The target is a TIGR04076 family protein, possibly one domain of it: MPDDSFELYDLRVEVVCPQGHPEGEKMICGAKKGDFFTLEGEMMYLPPGQGISIYSLASVLPLLAAKQRMTHAHDWMSTDALIACPDPNCKSQLKIIRTGIRKFSHAETTVVGLEGNS

The starting binder is an 85-residue minibinder: SKTLHVVIPYIYVDKDGNSTRETKEYDVEYDPKLIGQPQQTYDPEDDVRLLTVPFRNFATVYLVVKQGNGERVAYPRTFPIEDDN

The target's site combines helix, strand and loop. Helical Ser59, Pro62, Leu63, Ala66, Trp76 and Met77 give a largely greasy surface. Strand residues Leu82 and Ala84 offer an exposed backbone, and the Pro86 to Lys91 stretch adds a loop with a positive charge at its end. Asp75 and Asp80 supply negative charge.

The starting binder lays a sheet across this. Its Leu51, Val53, Phe55, Thr60, Tyr62 and Val64 cover the helical surface, Ala74 pairs backbone to backbone with target Leu82 and Ala84, and Pro76 sits against Ser59, Ala84 and Pro86. Structures and binding outcomes alike are computed, resting on how a structure prediction model judges the interface; nothing here is measured. Each candidate is compared with the best design so far.

Candidate 1: positions 19 and 40

The mutations are Ser19→Glu, on strand 2, and Gln40→Tyr, on strand 3. Ser19 has no lasting contact with the target, and Gln40 only grazes target Trp76. Should both be adopted, the target is predicted to be held more tightly, so they are carried forward. Glu19 now forms a salt bridge with target Lys91 and a hydrogen bond to His21, while Tyr40 lies against Trp76 and hydrogen-bonds to Asp75. Opposite charges and an added aromatic ring probably help, though the pair doesn't show which matters more.

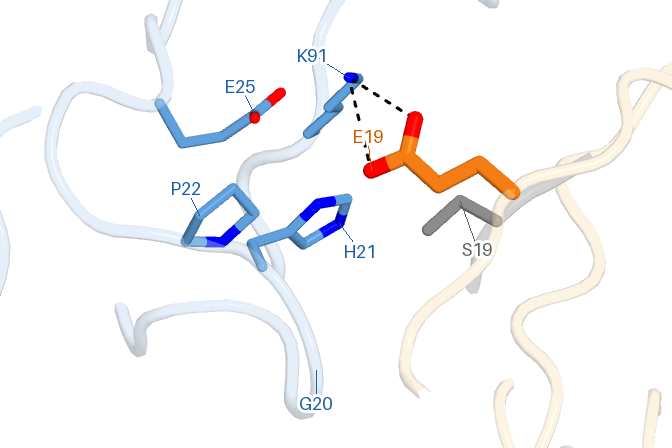
Ser19→Glu beside target His21 and Lys91, with the old side chain gray, the new one orange and the target's residues blue. The close-ups each come from a single predicted structure, whose polar contacts are dashed; the text counts only contacts that most of the models share.

Candidate 2: positions 36 and 62

Here Gly36→Trp, in a loop, joins Tyr62→Val, on strand 5. Gly36 just brushes target Pro62. Tyr62 does much more: it hydrogen-bonds to the backbone of Ser59 and covers Pro62, Leu63 and Ile83. Engineered into the best design so far, the two mutations are predicted to loosen binding by a large margin, and they are dropped. The model finds no dependable docked arrangement, so new contacts can't be read. Valine cannot replace the tyrosine's side-chain hydrogen bond, which may contribute, but the bulky Trp36 could also be at fault.

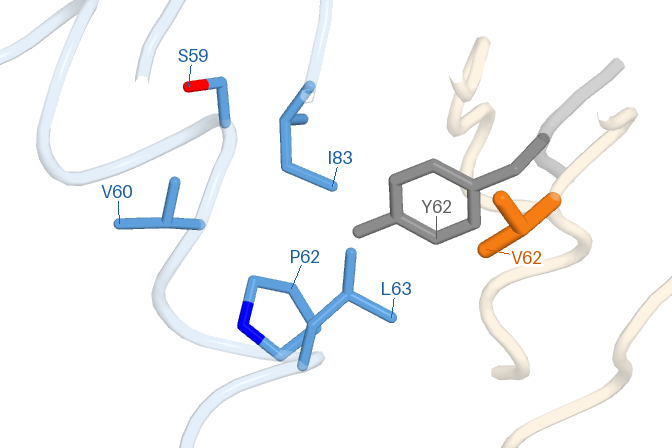
Tyr62→Val near target Ser59, Pro62, Leu63 and Ile83.

Candidate 3: positions 51 and 75

Leu51→Ala, on strand 4, is paired with Tyr75→Lys, on strand 6. Leu51 rests on target Trp76, and Tyr75 on Ala84. The variant's predicted affinity for the target drops sharply, and the best design so far stands. Its placement on the target is too uncertain to give contacts. A likely factor is lost greasy surface, since alanine is smaller than leucine and lysine brings a charge to a nonpolar neighbor.

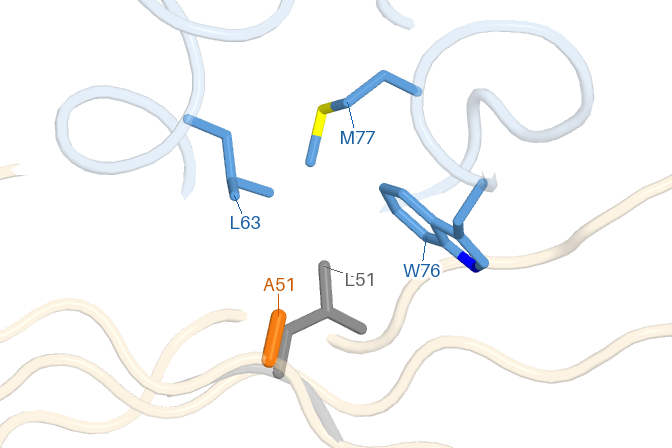
Leu51→Ala, laid onto the earlier design's pose, near target Leu63, Trp76 and Met77.

Candidate 4: positions 55 and 75

This candidate carries Phe55→Tyr, in a loop, and Tyr75→Trp, on strand 6. Phe55 meets target Pro62, while Tyr75 again covers Ala84. Should the pair be adopted, the target is predicted to be held far more weakly; neither mutation is kept. No reliable pose emerges. Both new residues are still aromatic, so the old contacts alone don't explain the size of the loss.

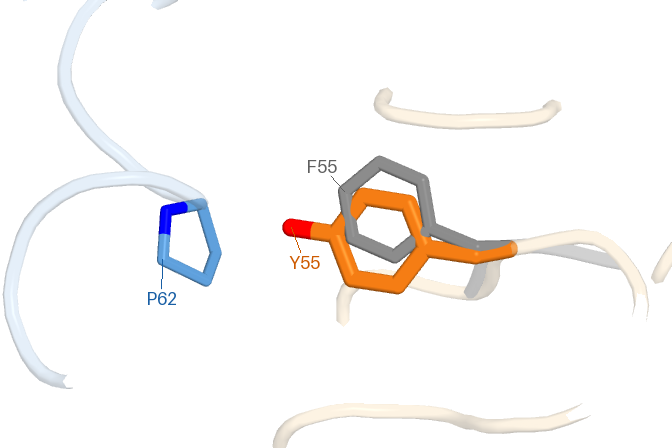
Phe55→Tyr, laid onto the earlier design's pose, with target Pro62.

Candidate 5: positions 21 and 40

Arg21→Gln, on strand 2, comes with Tyr40→Arg, on strand 3. Arg21 hydrogen-bonds to the backbone of target Pro88 and to Asn89. Tyr40 holds Asp75 and Trp76 as described for candidate 1. Engineered into the best design so far, these mutations are predicted to loosen binding, and they are not retained. Gln21 keeps only marginal contact with Pro88 and Asn89, Arg40 finds no lasting partner, and binder Ala74 loses its touch on Trp76. The shorter, uncharged glutamine and the missing aromatic ring may both contribute.

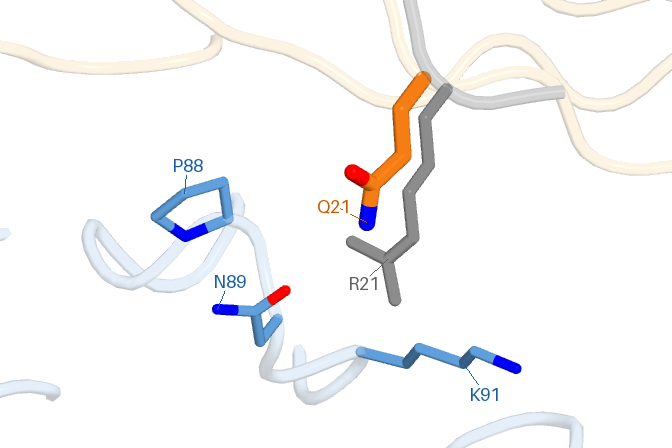
Arg21→Gln near target Pro88, Asn89 and Lys91.

Candidate 6: positions 60 and 76

The mutations are Thr60→Gln, on strand 5, and Pro76→Arg, on strand 6. Thr60 sits against target Pro62; Pro76 nestles among Ser59, Ala84 and Pro86. The variant's affinity is predicted to decrease greatly, leaving the best design so far unchanged. The docked position becomes unclear. Larger, more polar side chains probably suit these two compact spots poorly, but their effects can't be separated.

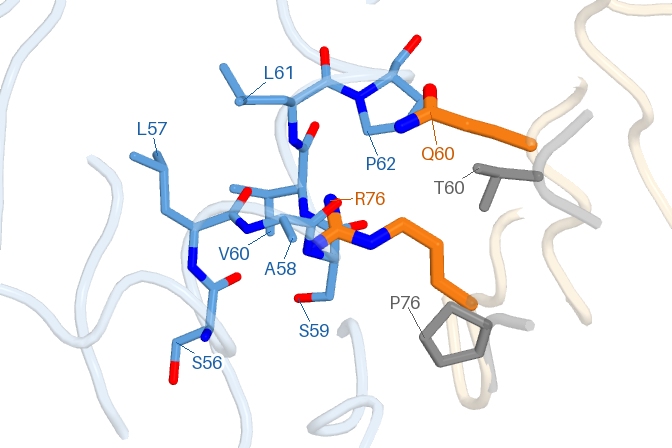
Thr60→Gln and Pro76→Arg, laid onto the earlier design's pose, near target Ser59 and Pro62.

Candidate 7: positions 62 and 69

Tyr62→His, on strand 5, is joined by Asn69→Ser, in a loop. Tyr62 has the Ser59 backbone hydrogen bond and the greasy contacts already described, and Asn69 hydrogen-bonds to target Gln19. Should both be adopted, the target is predicted to be held much more weakly, so they are set aside. The model offers no trustworthy contacts for the new residues. Histidine is smaller and more polar than tyrosine, a plausible handicap beside Pro62, Leu63 and Ile83.

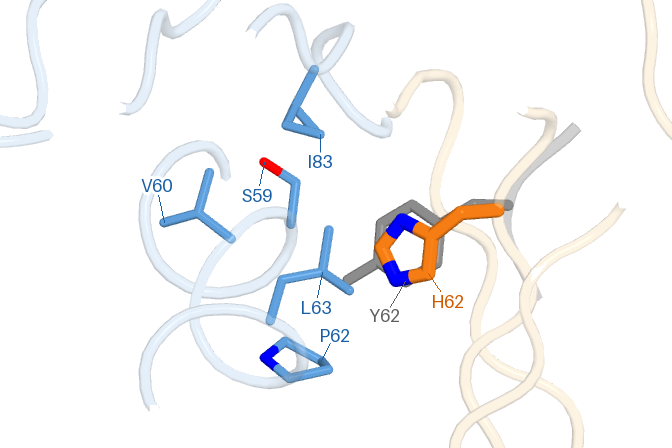
Tyr62→His, laid onto the earlier design's pose, near target Ser59, Pro62, Leu63 and Ile83.

Candidate 8: positions 13 and 76

Val13→Asn, on strand 1, is combined with Pro76→Glu, on strand 6. Val13 has no steady target contact, whereas Pro76 touches Ser59, Ala84 and Pro86. Engineered into the best design so far, the mutations are predicted to loosen binding severely, and they go no further. The interface is not resolved with confidence. A charged glutamate is probably a poor replacement for proline beside Ala84 and Pro86, though Asn13 may also play a part.

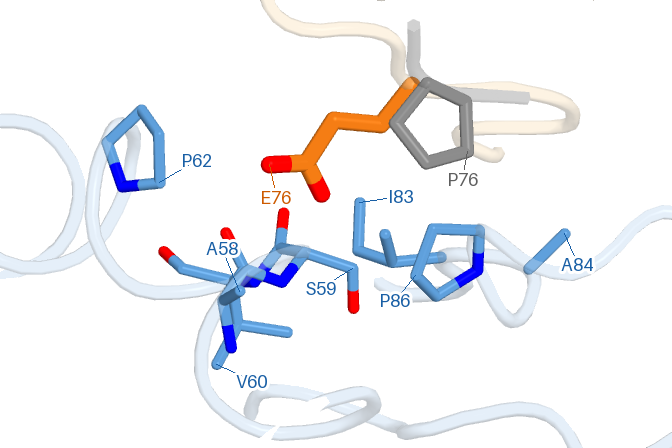
Pro76→Glu, laid onto the earlier design's pose, near target Ser59, Ile83, Ala84 and Pro86.

Candidate 9: positions 71 and 76

Both mutations are on strand 6: Glu71→Asn and Pro76→Phe. Glu71 lies along target Leu82, and Pro76 keeps its three neighbors. The variant's predicted affinity falls steeply, and the best design so far is kept. This time the pose is readable. Asn71 still meets Leu82, but Phe76 touches only Ser59 and Pro86, losing Ala84. Elsewhere, Pro9 leaves Pro88 and Ala74 leaves Trp76, while Arg49 gains Trp76. Phenylalanine is greasy but large, so size may be the trouble.

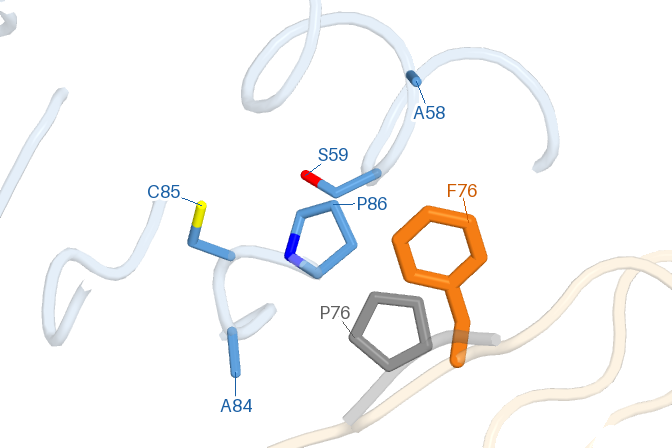
Pro76→Phe near target Ser59, Ala84 and Pro86.

Candidate 10: positions 75 and 76

Two neighbors on strand 6 change together, Tyr75→Arg and Pro76→Leu. Tyr75 covers target Ala84, and Pro76 contacts Ser59, Ala84 and Pro86. Should this pair be adopted, the target is predicted to be held far less tightly; both are discarded. No well-defined pose remains. Arginine puts a charge against nonpolar Ala84, which may hurt, but the contribution of Leu76 is hidden.

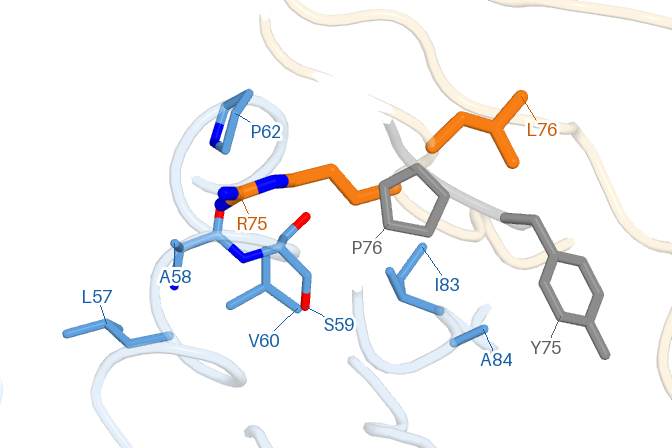
Tyr75→Arg and Pro76→Leu, laid onto the earlier design's pose, near target Ser59, Ile83 and Ala84.

Candidate 11: positions 64 and 71

Val64→Trp, on strand 5, accompanies Glu71→Asn, on strand 6. Val64 rests on target Trp76 and Glu71 on Leu82. Engineered into the best design so far, the mutations are predicted to loosen binding by a wide margin, and they are rejected. Yet Trp64 keeps Trp76 and adds a hydrogen bond to Asp80, Asn71 keeps Leu82, and Arg49 gains Trp76. Only Ala74's contact with Trp76 disappears. These contacts don't explain so large a loss.

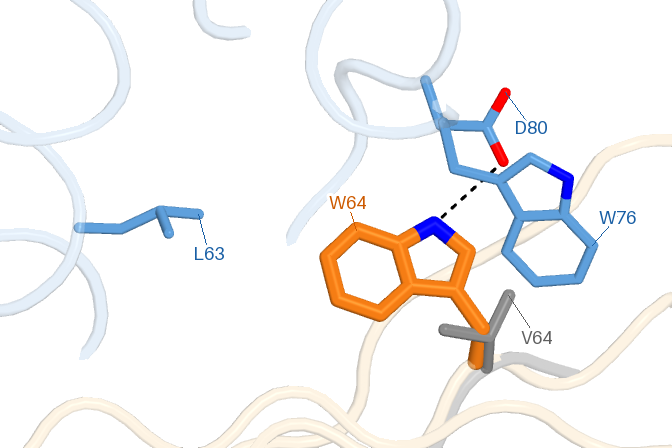
Val64→Trp near target Leu63, Trp76 and Asp80.

Candidate 12: positions 9 and 40

Pro9→Phe, on strand 1, is tested with Tyr40→Arg, on strand 3. Pro9 sits on target Pro88, and Tyr40 engages Asp75 and Trp76. The variant's affinity for the target is predicted to decrease, so the best design so far remains in place. Phe9 hardly reaches Pro88, Arg40 again has no lasting contact, and Pro38 loses Met77. Losing the aromatic ring at 40 is a likely part of the cause.

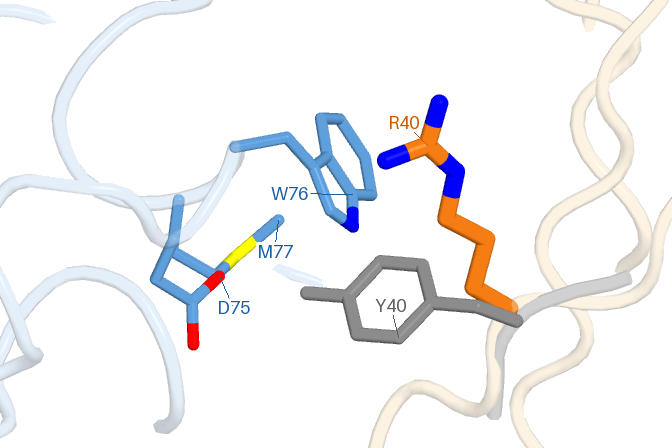
Tyr40→Arg near target Asp75, Trp76 and Met77.

Candidate 13: positions 13 and 40

The mutations are Val13→Thr, on strand 1, and Tyr40→Asn, on strand 3. Val13 makes no steady contact; Tyr40 has its Asp75 hydrogen bond and Trp76 surface. Should they be adopted, the target is predicted to be held more weakly, and neither is carried forward. Thr13 remains without contact, Asn40 only skims Trp76, and Val64 and Ala74 both lose Trp76. Asparagine is probably too short to do tyrosine's work.

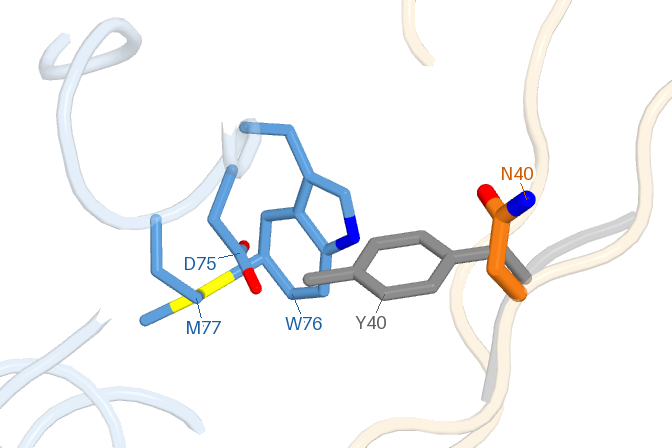
Tyr40→Asn near target Asp75, Trp76 and Met77.

Candidate 14: positions 40 and 75

Tyr40→Gln, on strand 3, is paired with Tyr75→Phe, on strand 6. Tyr40 contacts Asp75 and Trp76, and Tyr75 covers Ala84. Engineered into the best design so far, the pair is predicted to preserve binding at about the same level; the design is not updated. Gln40 keeps the Asp75 hydrogen bond but loses Trp76, and Phe75 still covers Ala84. The retained polar contact and aromatic ring may explain the near-even result.

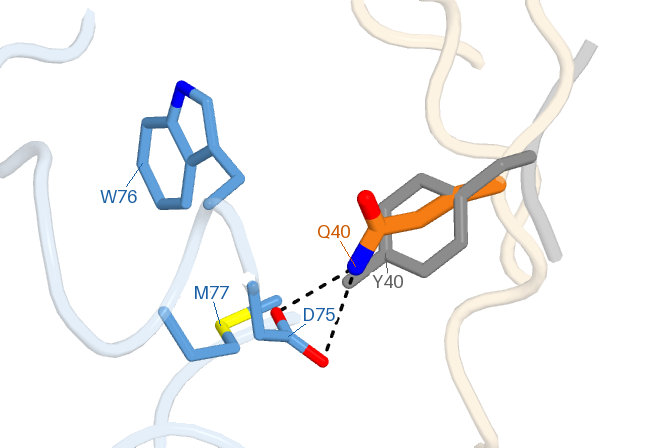
Tyr40→Gln near target Asp75, Trp76 and Met77.

Candidate 15: positions 38 and 41

Pro38→Val, in a loop, comes with Thr41→Ser, on strand 3. Pro38 touches target Ala66 and Met77, while Thr41 has no steady contact. The variant's affinity for the target is predicted to increase, and both mutations join the best design so far. Val38 keeps Met77 but not Ala66, Ser41 stays without contact, and Tyr40 now also rests against Asp75. Valine still offers a greasy surface to Met77, but the source of the gain is unclear.

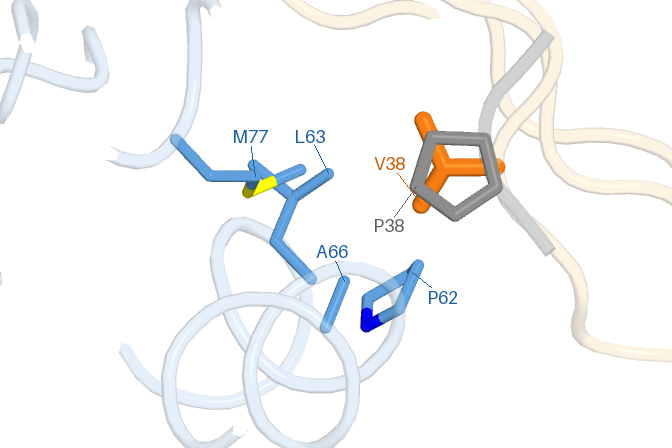
Pro38→Val near target Leu63, Ala66 and Met77.

Candidate 16: positions 33 and 60

Lys33→Arg, in a loop, is joined by Thr60→Val, on strand 5. Lys33 has no steady target contact, and Thr60 sits against Pro62. Should they be adopted, the target is predicted to be held more tightly; both are carried forward. Arg33 still has no lasting partner, and Val60 keeps Pro62. Valine is close to threonine in size but less polar, which probably suits a proline better.

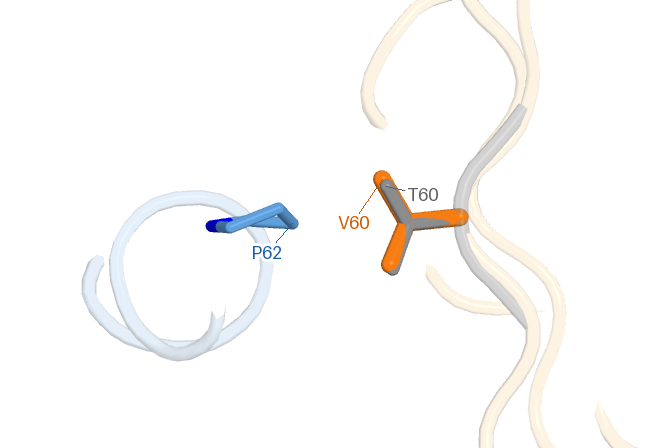
Thr60→Val with target Pro62.

Candidate 17: positions 51 and 76

Leu51→Val, on strand 4, is combined with Pro76→Met, on strand 6. Leu51 covers target Trp76, and Pro76 now touches Ile83 as well as Ser59, Ala84 and Pro86. Engineered into the best design so far, the mutations are predicted to loosen binding drastically, and they are not adopted. No dependable contacts can be read. Both new residues are nonpolar, so lost greasiness alone is not a sufficient explanation.

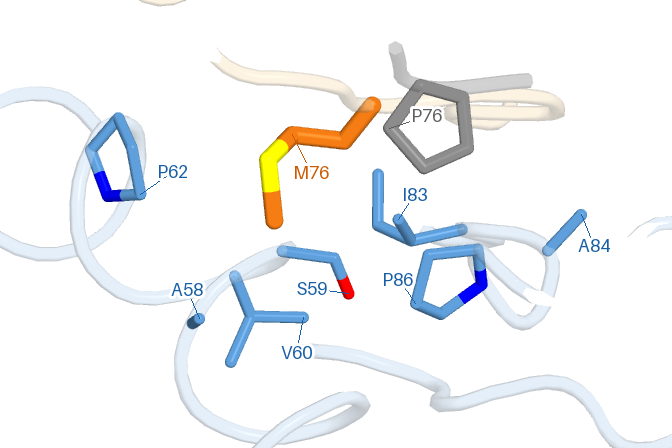
Pro76→Met, laid onto the earlier design's pose, near target Ser59, Ile83, Ala84 and Pro86.

The overall best design

The best design overall is the one reached with candidate 16. It carries Ser19→Glu, Lys33→Arg, Pro38→Val, Gln40→Tyr, Thr41→Ser and Thr60→Val, and is predicted to bind far more tightly than the starting binder: SKTLHVVIPYIYVDKDGNETRETKEYDVEYDPRLIGQVQYSYDPEDDVRLLTVPFRNFAVVYLVVKQGNGERVAYPRTFPIEDDN

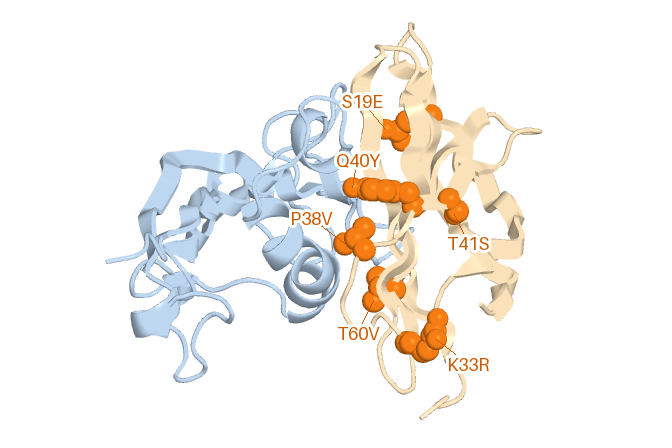
The whole final complex, with the target pale blue, the binder pale orange and the side chains that differ from the start as orange spheres.

What this target wants from a binder

The predictions favor a greasy, well-fitted sheet over Pro62, Leu63 and Trp76, with polar contacts around its edge. Keep Tyr62, which joins nonpolar cover to a hydrogen bond with Ser59, and Leu51 against Trp76. Every pair that changes either one fares far worse, though the partner mutations leave some doubt. At 60, a small nonpolar valine looks suitable.

Pro76 deserves the most caution: charged, aromatic and flexible greasy replacements all appear in pairs with large predicted losses. At 75, an aromatic residue facing Ala84 seems sensible, since phenylalanine appears in a pair that holds level. Tryptophan appears in a failing one, so aromaticity is not enough, and lysine and arginine are best avoided.

At the edge, Glu19 suits Lys91, and Arg21 suits the Pro88 backbone. At 40, favor tyrosine, which reaches both Asp75 and Trp76; glutamine may be tolerable, while arginine and asparagine accompany losses. Finally, more contact is not always better: the pair with Trp64 gains a hydrogen bond and is still predicted to bind far more weakly.